Designing a minibinder against SecB 1

A phenylalanine on a helix, with nonpolar neighbours on that helix and a nearby strand, marks this site on protein-export protein SecB 1 from Francisella tularensis subsp. holarctica. The binder is a helical protein of 86 residues. Every structure and binding outcome here comes from computation rather than measurement.

Target sequence: MDQQAQPQFQIQKVYVKDLSFSIPNSDKIWTTNWKPELHTDLKVEATKLPEENTYETVLTLEVKVENDGMVAFEAEVKQAGIFTVANMQEAQIEHAKKAFCPNILYHYAREAISDLVISGGFPQLCLSAVNFDAMYQDSLKESADSKQH

Starting binder: MSLEEKIEEVLEIIYENLEGEFSEEEEEKIREVEDELIRMLAEGNIQLAFLLWLLLYNRDVFKGYSPEEIRDFLAEAVEEWRRENQ

Predicted complex (target, then binder):
Amino acid sequence: MDQQAQPQFQIQKVYVKDLSFSIPNSDKIWTTNWKPELHTDLKVEATKLPEENTYETVLTLEVKVENDGMVAFEAEVKQAGIFTVANMQEAQIEHAKKAFCPNILYHYAREAISDLVISGGFPQLCLSAVNFDAMYQDSLKESADSKQH
Amino acid sequence: MSLEEKIEEVLEIIYENLEGEFSEEEEEKIREVEDELIRMLAEGNIQLAFLLWLLLYNRDVFKGYSPEEIRDFLAEAVEEWRRENQ
């Protein structure tokens, strides 16, 4: 029996698919004492592409900062990548698409958001690390629980 | 400790545990190196980080391979990393 080719992963391209930034209260926010409340939201979407073993993952990172009940700024990036994931079973490829790929993209997304925030004239944000493997495992538990109705 | 030294340490942990389980402390060391490789990402060194990620989170991928094959996969990925991070 011949040996199977090893598990393979390649980044084909990383790009910003969409980017936005706004300061809805620019007339008032600059004179307040800076005591920010950070709100983040993450969404991962993966799509199989026509080329063999090729997938697009899009990580949407939304950031809203409120200061004393007033929105200071809102930022969003849709950070995308095209990846080749090969020589594994479909369930294992799904795990890579939903955890490993987004983890790569998050580092780019954090930088994109940080650059927008600094350009907007606000202090740099410290965005926490994200455990995408835990998020993936939680999503599997939710699917299993809904099937038990 | 340099990233190359951390990689060597983690490979030793992996080689000693190819047929067993990692302790929590060993997993943390492997995770630290995987995270650092991803943070320092140039396109050409992702395969090493990917193999470490599989060993941490989806080790069943390797059930069809001998320990020698797994060592070869890791050694090749390390060699690629070195070529691109000189």

Each variant edits the parent sequence, meaning the best binder so far, and is compared with it.

1. Problem: What does Ile46Leu + Gln47Phe + Phe73Tyr + Glu76Leu do? Solution: Predicted affinity decreases sharply, so the parent sequence stays. In the parent, binder Ile46 lies against target Phe9, Ile11, Phe100 and Ile104. Binder Gln47 and Glu76 hydrogen-bond to target Gln6, and Gln47 also to the target backbone. Phenylalanine and leucine side chains cannot make those bonds, but the variant cannot be placed reliably, leaving the cause uncertain.

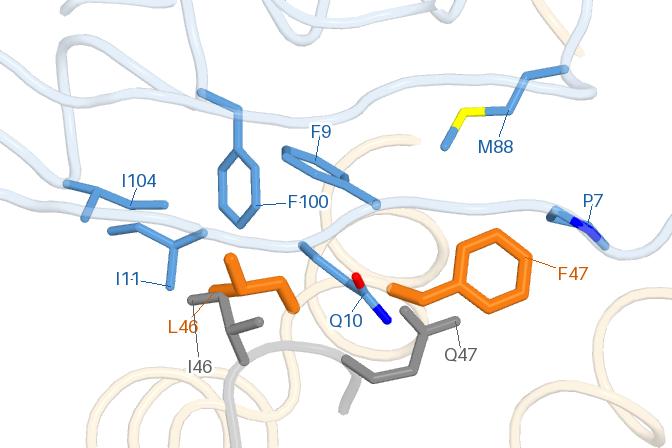
Ile46Leu + Gln47Phe, with old side chains gray, new ones orange, and target residues including Phe9, Ile11 and Phe100 blue. The close-ups each come from a single predicted structure, whose polar contacts are dashed; only those that persist from model to model count as bonds in the text.

2. Problem: How does Ile46Gly + Ala49Lys + Tyr57Asp + Phe73Trp fare? Solution: Predicted binding is about the same, and the edits are dropped. Binder Gly46 gives up most of isoleucine's packing, and Asp57 loses the contact with target Asp133. Binder Lys49, however, reaches target Phe100 and Ile104, while the tryptophan adds target Pro7. These gains may offset the losses.

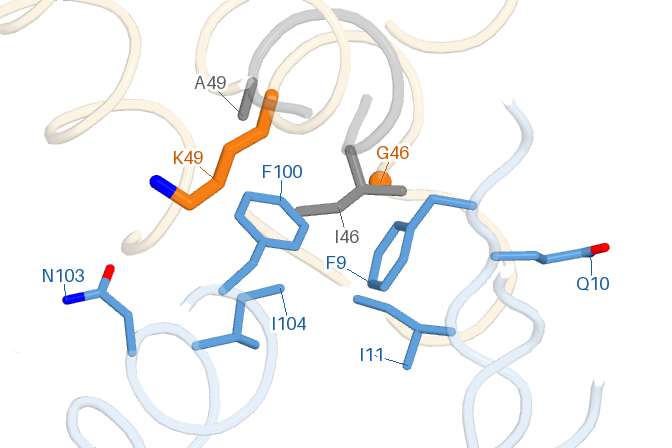
Ile46Gly + Ala49Lys beside target Phe9, Ile11, Phe100 and Ile104.

3. Problem: What follows from Asn58Glu + Phe73Met? Solution: This variant is a better predicted binder and becomes the parent sequence. Binder Glu58, in a loop, keeps asparagine's contact with target Gln92 and adds packing and a hydrogen bond to target His95. Binder Met73 rests on target Gln6, as phenylalanine did. A carboxylate suits a histidine partner, which may explain the gain, though neither edit is tested alone.

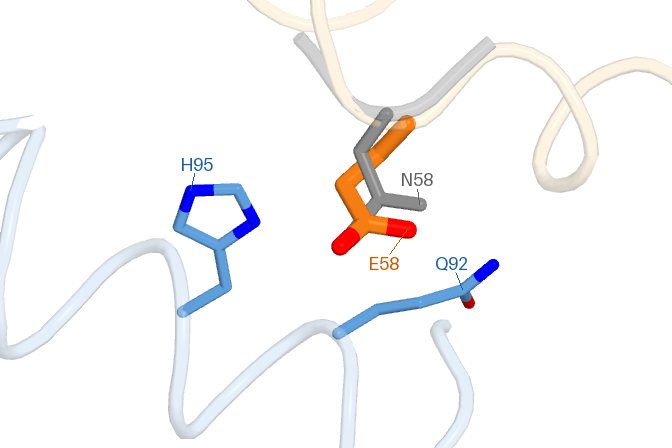
Asn58Glu with target Gln92 and His95.

4. Problem: What happens with Leu41Pro + Ile46Ser + Leu55Met + Val61Ala? Solution: The set is predicted to strengthen binding and is carried forward. Binder Pro41 settles against target Tyr108, which leucine only grazed. Binder Ser46 keeps target Phe9 and Ile11 but loses Ile104. Binder Ala61 retains little of valine's packing, and Met55 has no lasting target contact. Proline may steady its loop, but individual contributions cannot be separated.

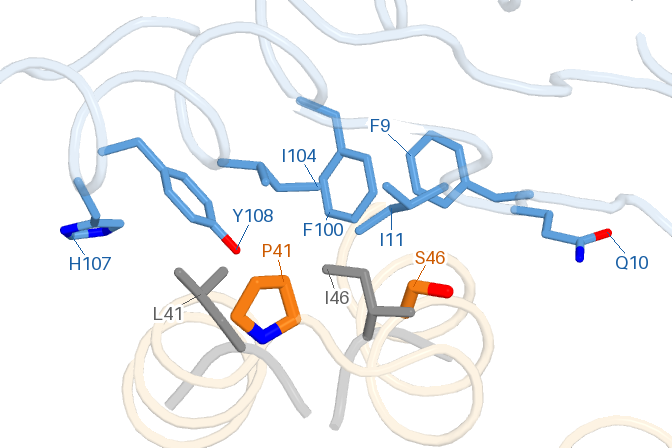
Ile46Ser + Leu41Pro near target Phe9, Ile11, Ile104 and Tyr108.

5. Problem: What is the effect of Trp53Gln + Met73Thr? Solution: The variant is predicted to bind far more weakly and is discarded. Binder Trp53, on helix 3, spans target His95, Ala96 and Phe100. Glutamine keeps its hydrogen bond to target Asp133 and adds one to His95, but packs against Phe100 alone. Binder Thr73 bonds to target Gln6 while losing Pro7. The added polar contacts apparently cannot replace the lost packing.

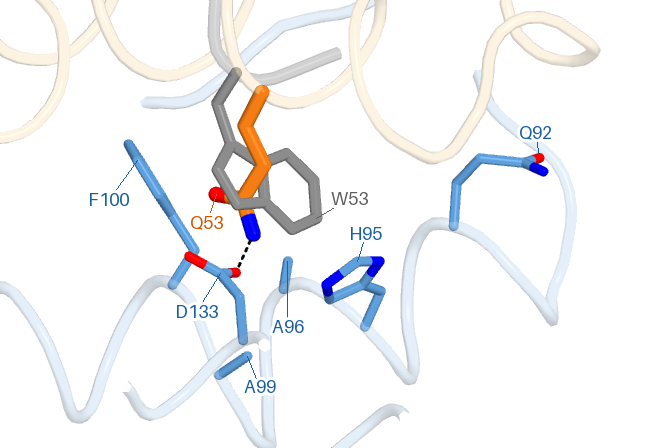
Trp53Gln among target His95, Ala96, Phe100 and Asp133.

6. Problem: How does Glu12Arg + Ile14Val + Asn45Ala + Val78Ala compare? Solution: Predicted affinity increases slightly, and all four edits are kept. These positions, in binder helices 1, 3 and 4, make no consistent target contact before or after, so contacts do not explain the gain.

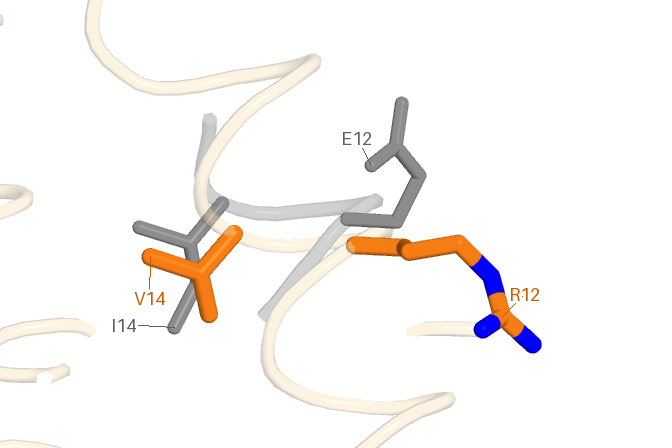
Glu12Arg + Ile14Val, with no target residue near enough to draw.

7. Problem: What comes of Ser46Phe + Leu54Gln + Glu58Leu + Met73His? Solution: It is a much poorer predicted binder, and the parent sequence stands. Despite its size, binder Phe46 meets only target Ile11, losing Phe9. Binder Leu58 cannot hydrogen-bond to target His95. Binder Gln54 still touches target Pro7, whereas binder His73 leaves that proline and bonds to target Gln6. Both the bulk at 46 and the lost carboxylate may contribute.

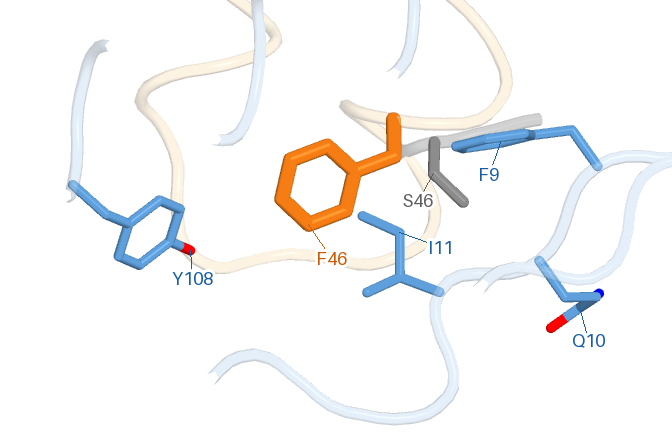
Ser46Phe beside target Phe9, Gln10, Ile11 and Tyr108.

8. Problem: What does Gln47Asn do alone? Solution: Predicted affinity hardly moves, and glutamine stays. Binder Gln47 hydrogen-bonds to the backbone of target Pro7 and Phe9, while the shorter asparagine holds no regular contact. Those bonds may be worth little, or shifts elsewhere may compensate, such as binder Leu54 meeting target Met88.

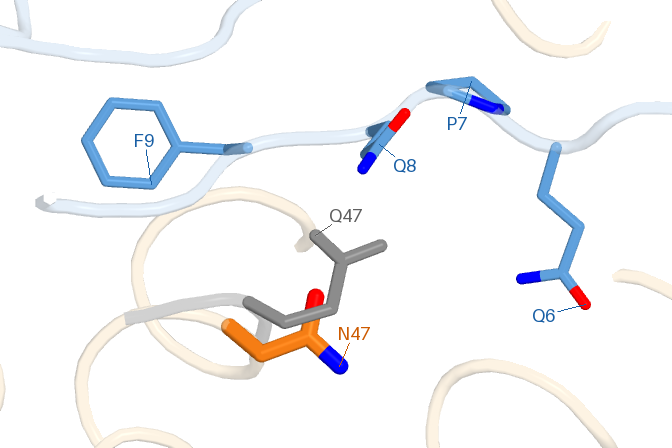
Gln47Asn alongside target Gln6, Pro7, Gln8 and Phe9.

9. Problem: How does Glu58Pro + Met73Phe fare? Solution: The pair is predicted to impair binding and is not kept. Binder Pro58 only brushes target Gln92 and His95, without glutamate's hydrogen bond, and binder Phe73 keeps target Gln6 but loses Pro7. The looser hold on the histidine is a plausible cause, though either edit could matter.

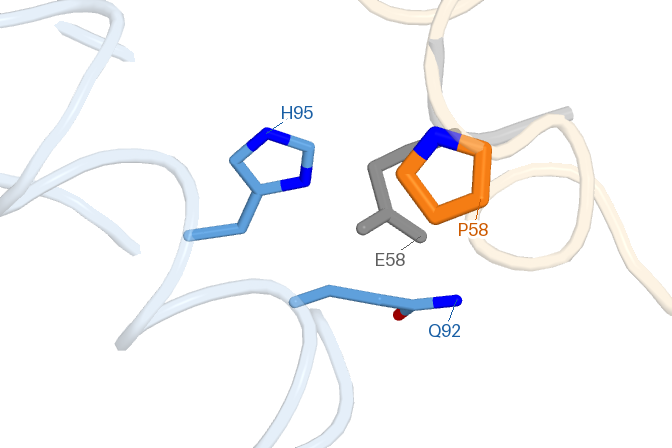
Glu58Pro with target Gln92 and His95.

10. Problem: What happens with Met40Lys + Glu58Tyr + Ala61Val + Pro67His? Solution: Predicted affinity decreases greatly, leaving the parent sequence in place. Binder Tyr58 preserves glutamate's contacts, including the hydrogen bond to target His95, and binder Val61 rests against target Pro7. Binder positions 40 and 67 have no stable target contact either way. These contacts do not explain the drop, although losing the negative charge at 58 may play a part.

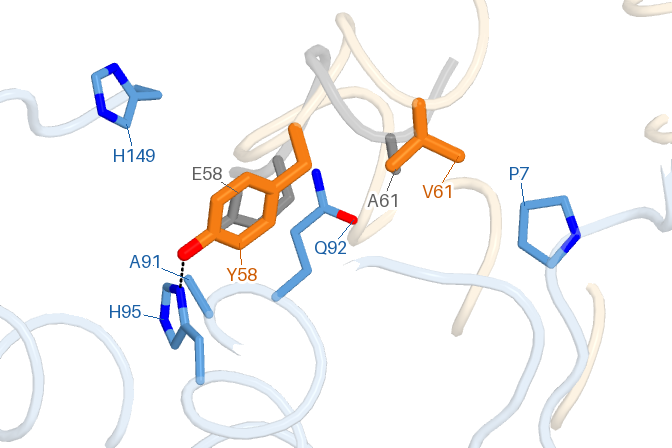
Glu58Tyr + Ala61Val near target Pro7, Gln92 and His95.

11. Problem: What is the effect of Glu43Ala? Solution: It is predicted to improve binding slightly and joins the parent sequence. Binder Glu43, on helix 3, only skims target Gln10 and Ile11, and alanine makes no persistent contact. The benefit may come from removing a charge that lacks a firm partner at the edge of the interface.

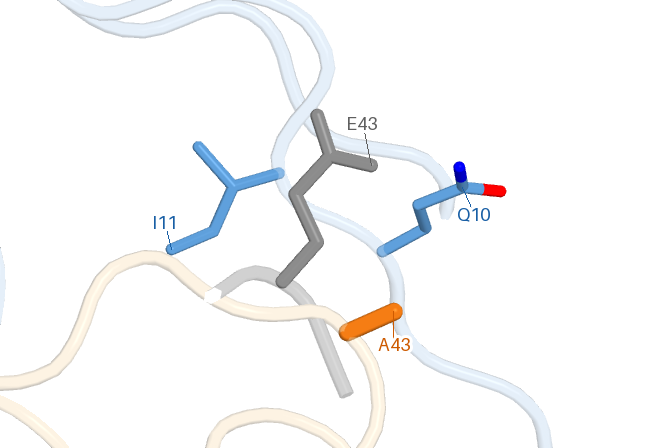
Glu43Ala beside target Gln10 and Ile11.

12. Problem: What follows from Gln47Asn + Phe50Trp + Leu54Tyr + Tyr65Phe? Solution: The set is predicted to weaken binding severely and is dropped. In the parent, binder Phe50 nestles among target Gln8, Phe9, Met88, Ala96 and Phe100. Binder Leu54 and Tyr65 touch target Pro7, and the tyrosine bonds to the backbone of target Ala5. No dependable bound arrangement emerges for the variant. Since Gln47Asn alone is neutral, crowding by the larger rings or loss of the hydroxyl at 65 seems a likelier cause.

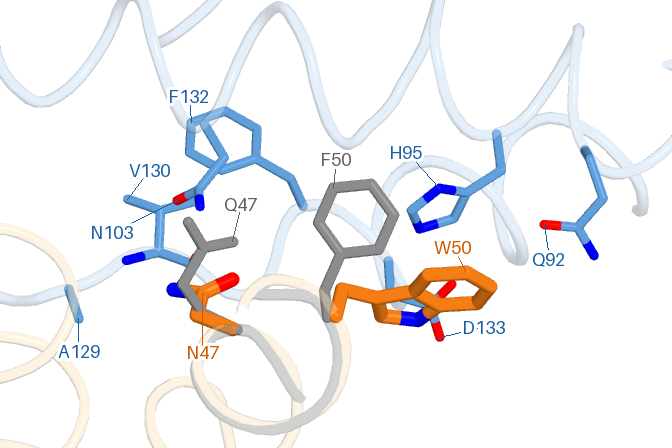
Phe50Trp + Gln47Asn, with the old binder overlaid on the new pose, and target residues including His95, Asn103, Phe132 and Asp133.

13. Problem: How does Tyr57Asn + Tyr65Ile compare? Solution: It is a poorer predicted binder, so both tyrosines stay. Binder Asn57 touches target His95 instead of Asp133. Binder Ile65 loses the backbone bond to target Ala5 and only grazes Pro7. Because variant 2 replaces binder Tyr57 without a net cost, position 65 is the likelier cause, though it is not isolated.

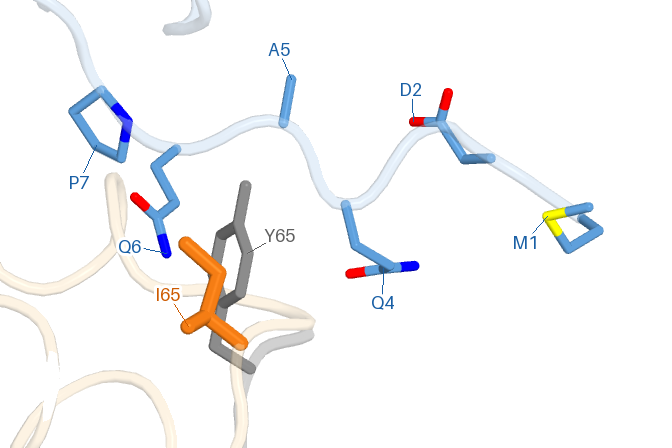
Tyr65Ile near target Gln4, Ala5, Gln6 and Pro7.

14. Problem: What does Glu58Asp do? Solution: Predicted binding is essentially unchanged, and glutamate is retained. Binder Asp58 keeps the packing against target Gln92 and His95 and hydrogen-bonds to both, where glutamate bonds only to the histidine. A carboxylate of either length seems to serve.

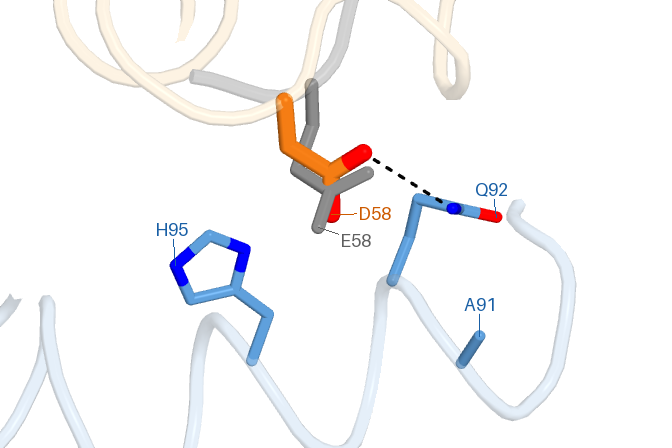
Glu58Asp with target Ala91, Gln92 and His95.

The best design overall is variant 11, which accumulates the edits of variants 3, 4, 6 and 11. It is predicted to bind far more tightly than the starting binder, with a confidently modelled interface.

Final binder: MSLEEKIEEVLRIVYENLEGEFSEEEEEKIREVEDELIRMPAAGASQLAFLLWLMLYERDAFKGYSPEEIRDMLAEAAEEWRRENQ

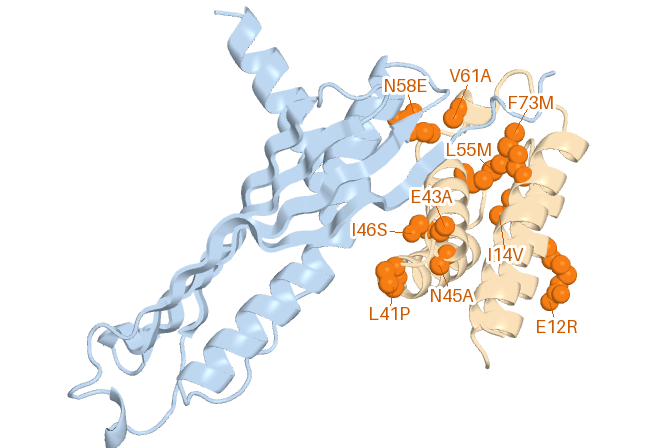
The final complex, with the target pale blue, the binder pale orange, and side chains that differ from the start as orange spheres.

The predictions favor a nonpolar core of binder Ile38, Ala49, Phe50 and Trp53 around target Phe100. Toward the target's N-terminus, they favor binder Leu54, Tyr65 and Met73 against target Pro7, with the tyrosine also bonding to the backbone. An acidic residue at binder position 58 suits target Gln92 and His95. Elsewhere on the binder, a small side chain suffices at 46, glutamine or asparagine serves at 47, and alanine is slightly preferred to glutamate at 43.

The predictions disfavor variants that put a large ring at binder position 46, enlarge 50 and 54, shrink Trp53, replace Tyr65 or remove the acid at 58. Each of these cautions is inferred from edits made in combination.